The surface this antibody covers is mostly helical. It has a small nonpolar patch of prolines and aliphatic side chains, with acidic residues and lysines around it. It belongs to an archaeal ATP-cone domain-containing protein, and our binder is an Fv, a pair of heavy and light variable domains.

The target sequence: MATNVVKKSGEKEPFEHKKIVDSILTTGAPPDVAAQIADEVEEAVEEEVSTEQIRNMVLQKLGNIKQEWVDSWKEYEKTKGEE

The starting Fv: VH: DVQLQESGPSLVKPSQTLSLTCSVTGDSVSSGVWSWIRKFPGNRLEYMGYVINGGNTYYNPSLKSRISITRDTSKNQYYLDLNSVTTEDTATYYCANSGLEYWGQGTLVTVSA VL: DIVLTQSPATLSVTPGNSVSLSCRASQSILKFLHWYQQKSHESPRLLIKAASTLLSGIPSRFSGSGSGTDFTLSINSVETEDFGMYFCQQGVEMPLTFGGGTKLEIK

Nothing here has been tested at the bench: the structures and all effects on binding are computed. Binder residues carry H: or L: for heavy or light chain, target residues have no prefix, and numbering runs sequentially along each chain.

At the outset, H:Val33 and H:Tyr50 rest on Pro31, H:Ile52 on Leu25, and L:Met94 on Pro30. L:Phe32 lies across Asp32, Val33, Gln36 and Ile65. L:His34 and L:Gln89 hydrogen-bond to Asp32, and L:Glu93 pairs with Lys66. Each variant is made from the best design so far, the parent, and compared with it.

## Variant 1

We begin with H:S31T, H:Y50R and L:G91D, which together are predicted to destabilize the complex severely. No reliable pose emerges, so we can reason only from the parent. There, H:Ser31 hydrogen-bonds to Lys18, H:Tyr50 covers Pro31, and L:Gly91 sits near Asp32. Losing the ring or bringing two acids together could each be costly.

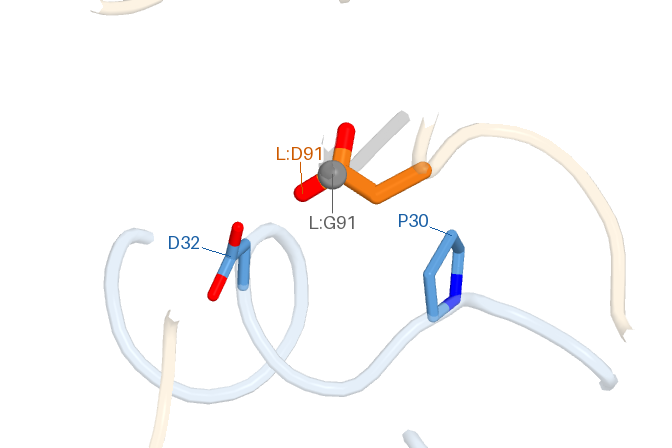
L:G91D beside Pro30 and Asp32, with the old side chain gray, the new one orange and target residues blue, as in every close-up. Dashes in these pictures mark polar contacts in a single prediction; the description keeps to bonds found in a majority of the models.

## Variant 2

H:S98G with L:F32P underperforms in silico, again without a trustworthy pose. H:Ser98 has no steady contact to lose, whereas L:Phe32 has a broad one. Proline cannot match that reach, and either replacement might disturb its loop.

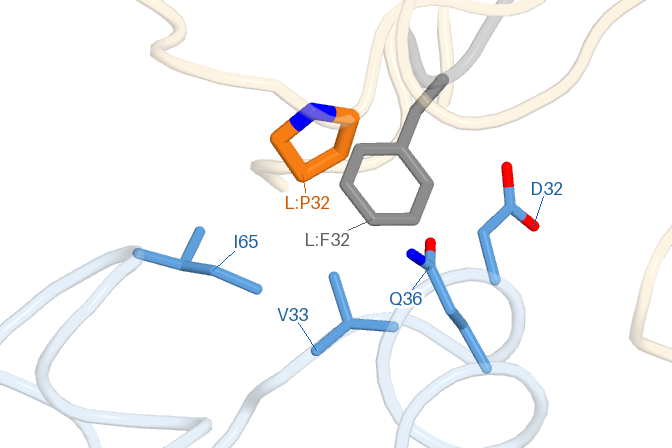
L:F32P with Asp32, Val33, Gln36 and Ile65.

## Variant 3

In the third heavy-chain loop, H:S98T and H:G99R are predicted to stabilize the complex. Where glycine only grazed Asp32, H:Arg99 lies against Ala35, hydrogen-bonds to its backbone and to Gln36, and forms a salt bridge with Asp39. H:Thr98 begins to brush Pro31 and Ala35. A long, positive side chain seems suited to this acidic helix, though the replacements share the credit. This becomes the parent.

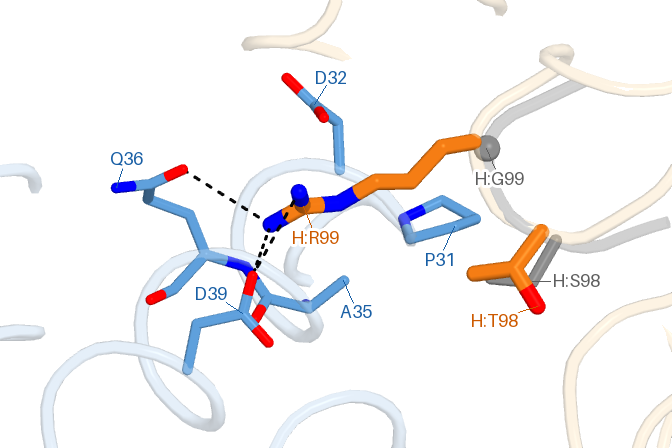
H:G99R and H:S98T with Pro31, Asp32, Ala35, Gln36 and Asp39.

## Variant 4

Combining H:G54N, H:N56R and L:G91Y outperforms the parent in silico. L:Tyr91 fills space against Asp32 and Val33 that glycine hardly reached. H:Asn54 and H:Arg56 come lightly against Asp22, where their predecessors had no steady contact. Meanwhile H:Thr98 settles onto Pro31, and H:Arg99 gains packing on Asp32 while losing its bond to Gln36. Fuller packing is a plausible explanation, and we keep all three.

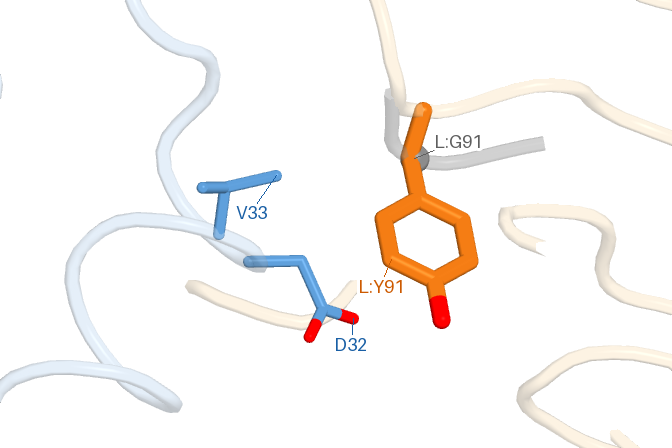
L:G91Y with Asp32 and Val33.

## Variant 5

H:Y50T, on its own, is predicted to destabilize the complex strongly. The tyrosine spans Leu25 and Pro31, but threonine scarcely reaches the proline. H:Thr98 also slips off Pro31, and the L:Glu93 salt bridge to Lys66 opens. Some contacts form elsewhere, yet apparently they cannot replace a broad ring on a nonpolar patch.

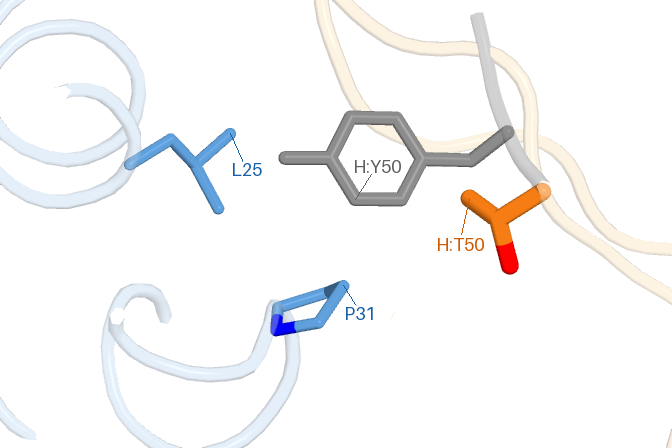
H:Y50T with Leu25 and Pro31.

## Variant 6

With H:R56N and L:F32D, the design underperforms badly in silico. Asparagine gives up the arginine's light touch on Asp22 and Thr26. Aspartate lets go of Val33 and only skims Ile65. Putting a charge where phenylalanine covered hydrocarbon is the likelier problem, but the two are not separated.

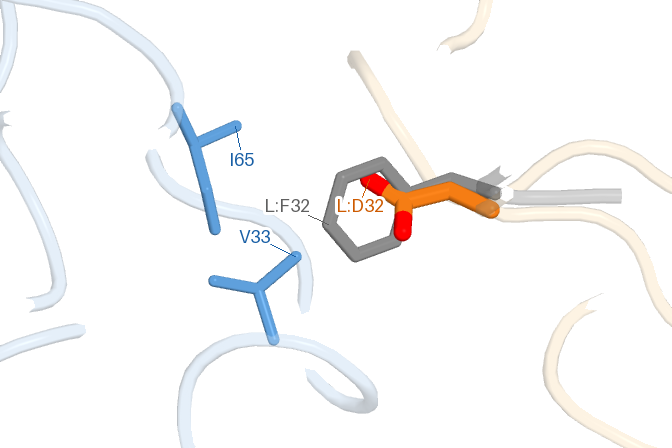
L:F32D with Val33 and Ile65.

## Variant 7

The reversion H:T98S is predicted to destabilize the complex. Threonine presses against Pro31, while serine merely brushes Pro31 and Asp32. The side chains differ by just a methyl group, so that small piece of packing appears to matter. Threonine stays.

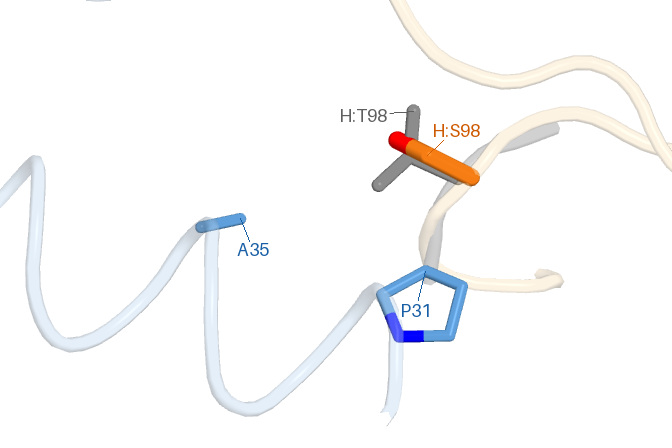
H:T98S with Pro31 and Ala35.

## Variant 8

H:R99K plus L:F32G falls far below the parent in silico. Lysine retains Ala35 and the Asp39 salt bridge, but loses the packing on Asp32 and the backbone hydrogen bond. Glycine leaves Val33 and Ile65 entirely, and L:Leu96 comes off Pro30. Preserving the charge pair is evidently not enough to offset all this.

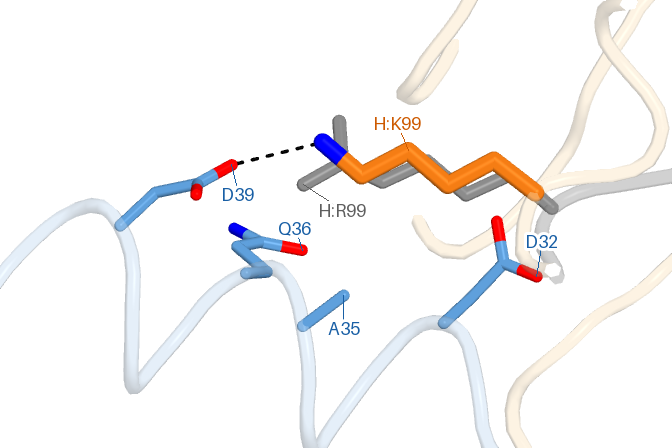
H:R99K with Asp32, Ala35, Gln36 and Asp39.

## Variant 9

The pair H:R99L and L:V92I is predicted to destabilize the complex. Leucine still lies on Asp32, but can offer neither the Asp39 salt bridge nor the bond to Ala35, and H:Thr98 loses Pro31. L:Ile92 meets Ile65 more firmly than valine does, seemingly too little to compensate.

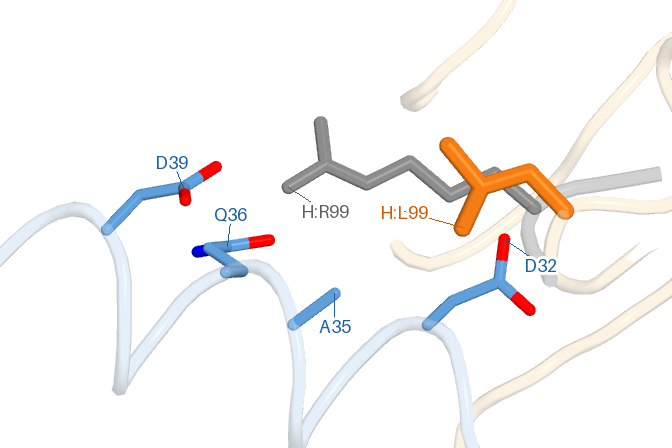
H:R99L with Asp32, Ala35, Gln36 and Asp39.

## Variant 10

H:T98I together with L:H34W underperforms by a wide margin in silico, and the model finds no dependable pose. Both enlarge residues already against the target: H:Thr98 on Pro31, and L:His34 hydrogen-bonded to Asp32. Crowding is a reasonable guess, though we cannot say where.

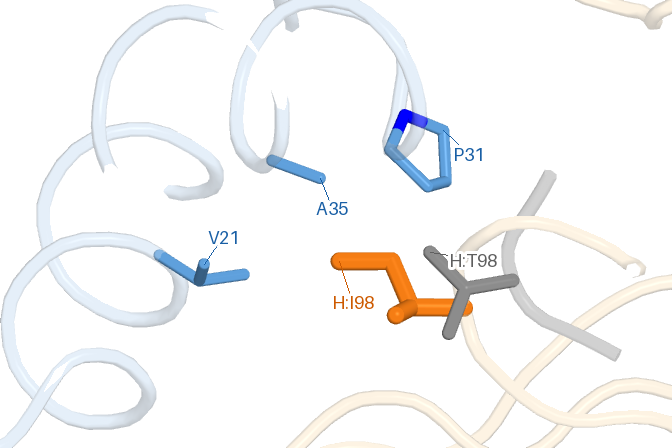
H:T98I with Val21, Pro31 and Ala35.

## Variant 11

A single replacement, L:H34K, is predicted to stabilize the complex. The histidine's hydrogen bond to Asp32 becomes a salt bridge. Histidine is mostly neutral at physiological pH, while lysine is positive, so it probably compensates better for a carboxylate enclosed by the interface. The gain comes even though L:Tyr91 loses its packing on Val33. This is our new parent.

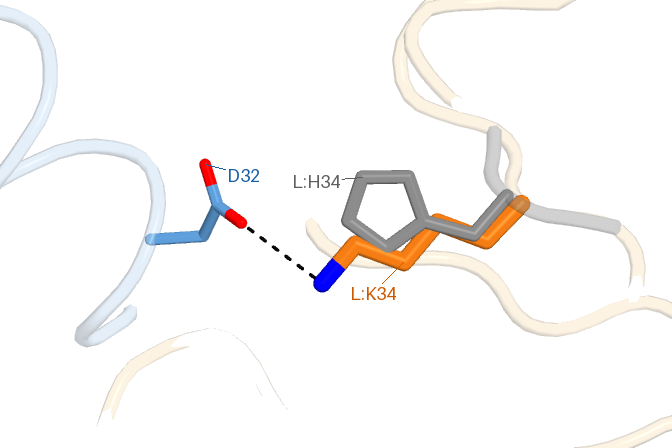
L:H34K with Asp32.

## Variant 12

Taken together, H:R99Q, L:F32Y and L:M94F underperform in silico, and the pose shifts. Glutamine turns to Pro31, hydrogen-bonding to its backbone and abandoning Asp39. L:Tyr32 keeps Ile65 but trades Val33 for Gln36. L:Phe94 has no steady contact, where methionine covered Pro30 and Pro31. The heavy chain finds new contacts, but with so much moving, no single cause stands out.

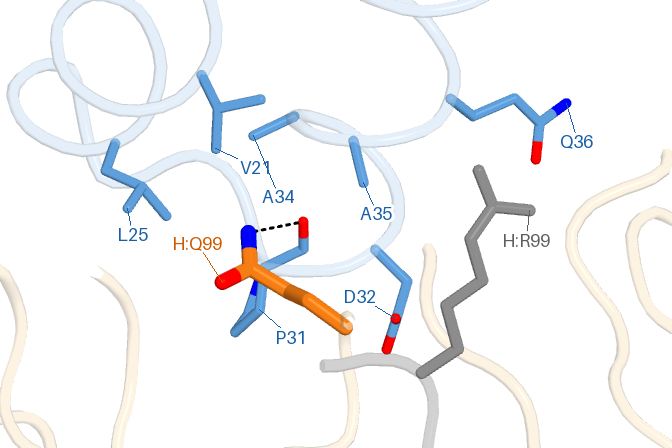
H:R99Q with Val21, Leu25, Pro31, Asp32, Ala35 and Gln36.

## Variant 13

A large destabilization is predicted for H:S30D, L:Y91K and L:M94L. The pose is too uncertain to read. In the parent, H:Ser30 just grazes Lys18, L:Tyr91 rests on Asp32, and L:Met94 covers the prolines. Both new charges look complementary on paper, so perhaps lost packing outweighs them.

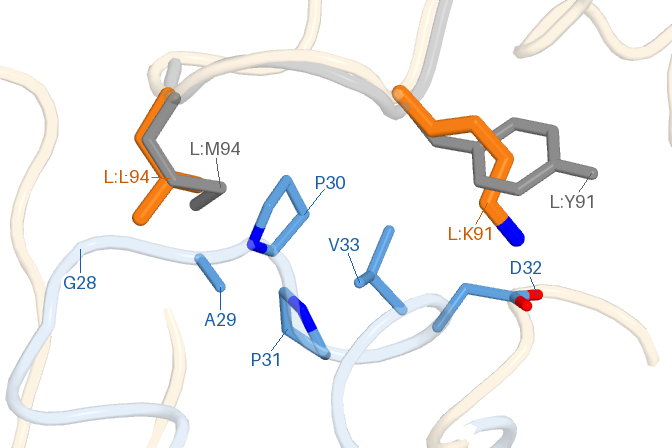
L:Y91K and L:M94L, laid onto the parent's pose, with the target stretch from Gly28 to Val33.

## Variant 14

H:V33L, H:R56N and L:V92S markedly underperform in silico. Leucine keeps Pro31 and adds Leu25. However, H:Asn56 loses the hydrogen bond that arginine now makes to the Asp22 backbone, L:Ser92 withdraws from Ile65 and Lys66, and L:Leu96 leaves Pro30. Those losses may contribute, though they do not clearly explain so large a drop.

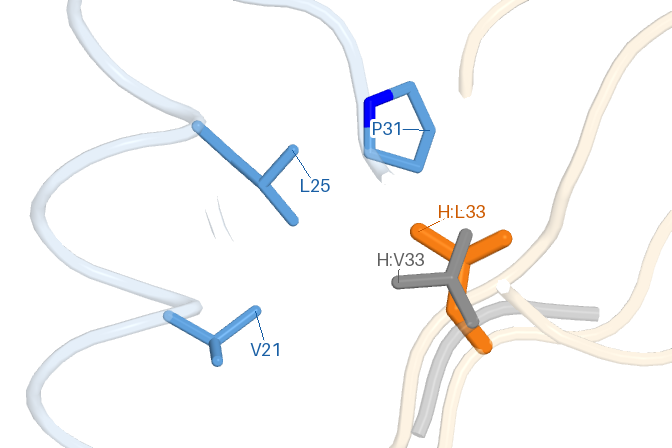
H:V33L with Val21, Leu25 and Pro31.

## Variant 15

Now take H:R56K, L:K34N and L:Y91D, predicted to destabilize the complex substantially. H:Lys56 loses the Asp22 backbone bond. L:Asn34 gives up the salt bridge to Asp32, just as L:Asp91 places a negative charge beside that same residue. H:Arg99 picks up a salt bridge to Asp32, but removing a partner and adding repulsion probably costs more.

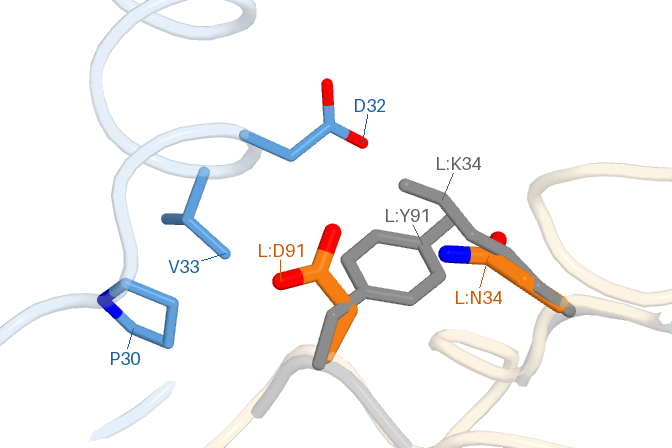
L:Y91D and L:K34N with Pro30, Asp32 and Val33.

## Variant 16

The parent outperforms H:R99G with L:F32L in silico. Glycine surrenders the Asp39 salt bridge and the close packing on Asp32 and Ala35. Leucine holds Ile65 but misses Val33, and H:Thr98 loses Pro31. New polar contacts from the heavy chain to Lys18 and Asp22 apparently do not cover the loss.

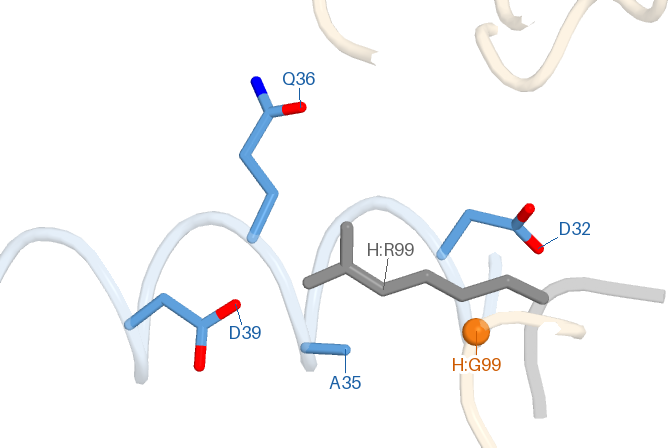
H:R99G with Asp32, Ala35, Gln36 and Asp39.

## Variant 17

L:E93T leaves predicted stability essentially unchanged. The salt bridge to Lys66 gives way to a hydrogen bond with the same residue. This suggests that a neutral polar partner suffices here, perhaps because water weakens a charge pair at the rim. We keep the parent.

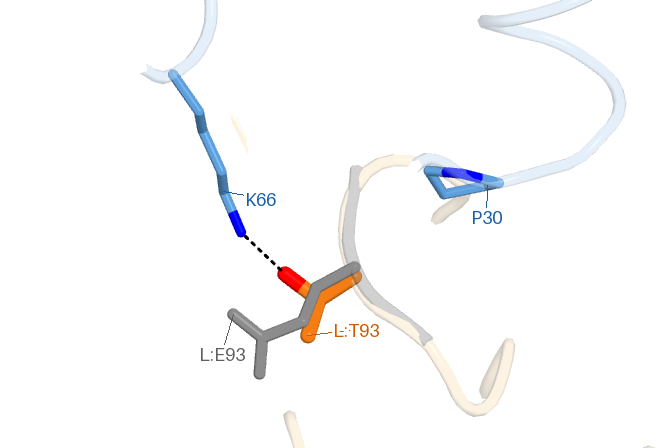
L:E93T with Pro30 and Lys66.

## Variant 18

H:V33A with H:R99G performs about level with the parent in silico. The Asp39 salt bridge is gone again, and L:Met94 loses Pro31. But the pose shifts: H:Ala33 meets both Leu25 and Pro31, H:Asp27 pairs with Lys18, and the H:Gly32 backbone bonds to Asp22. The smaller side chain may let the heavy chain reseat, so arginine is not indispensable. With no gain, the parent stands.

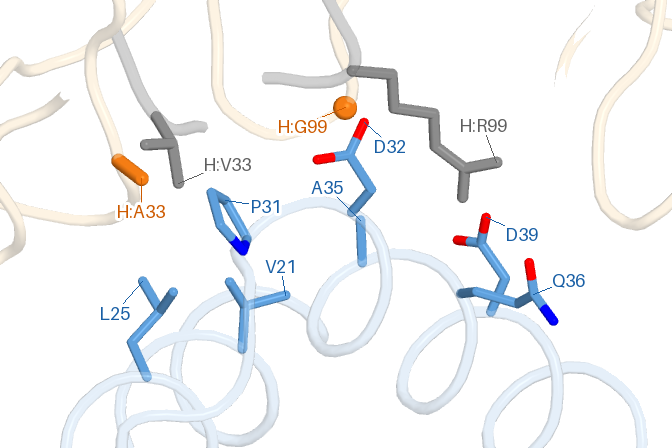
H:R99G and H:V33A with Val21, Leu25, Pro31, Asp32, Ala35, Gln36 and Asp39.

## What this target wants

The best design is variant 11, carrying H:G54N, H:N56R, H:S98T, H:G99R, L:H34K and L:G91Y. It far outperforms the starting antibody in silico, and its interface is predicted with confidence.

Its sequence: VH: DVQLQESGPSLVKPSQTLSLTCSVTGDSVSSGVWSWIRKFPGNRLEYMGYVINNGRTYYNPSLKSRISITRDTSKNQYYLDLNSVTTEDTATYYCANTRLEYWGQGTLVTVSA VL: DIVLTQSPATLSVTPGNSVSLSCRASQSILKFLKWYQQKSHESPRLLIKAASTLLSGIPSRFSGSGSGTDFTLSINSVETEDFGMYFCQQYVEMPLTFGGGTKLEIK

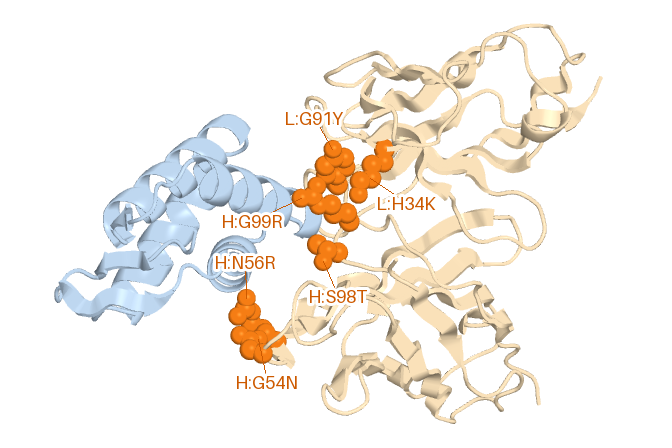
The whole final complex, with the target pale blue, the binder pale orange and the side chains that differ from the start as orange spheres.

The predictions favor close nonpolar cover over Leu25, Pro30 and Pro31. That means a large ring at H:50 and threonine rather than serine at H:98, both supported by single replacements, with H:Val33, H:Ile52, L:Met94 and L:Leu96 around them. Over Val33 and Ile65 they favor phenylalanine at L:32, although every alternative came with other changes.

They also favor positive side chains facing the aspartates. The clearest case is lysine at L:34 against Asp32, with L:Tyr91 packed alongside. Arginine at H:99 toward Asp39 and at H:56 toward the Asp22 backbone have less direct support, and the former can be spared in a shifted pose. Opposite Lys66, either glutamate or threonine serves at L:93.

What the predictions suggest avoiding is shrinking the aromatic residues or replacing them with charges, placing an acid at L:91 beside Asp32, and adding bulk at H:98 and L:34 together.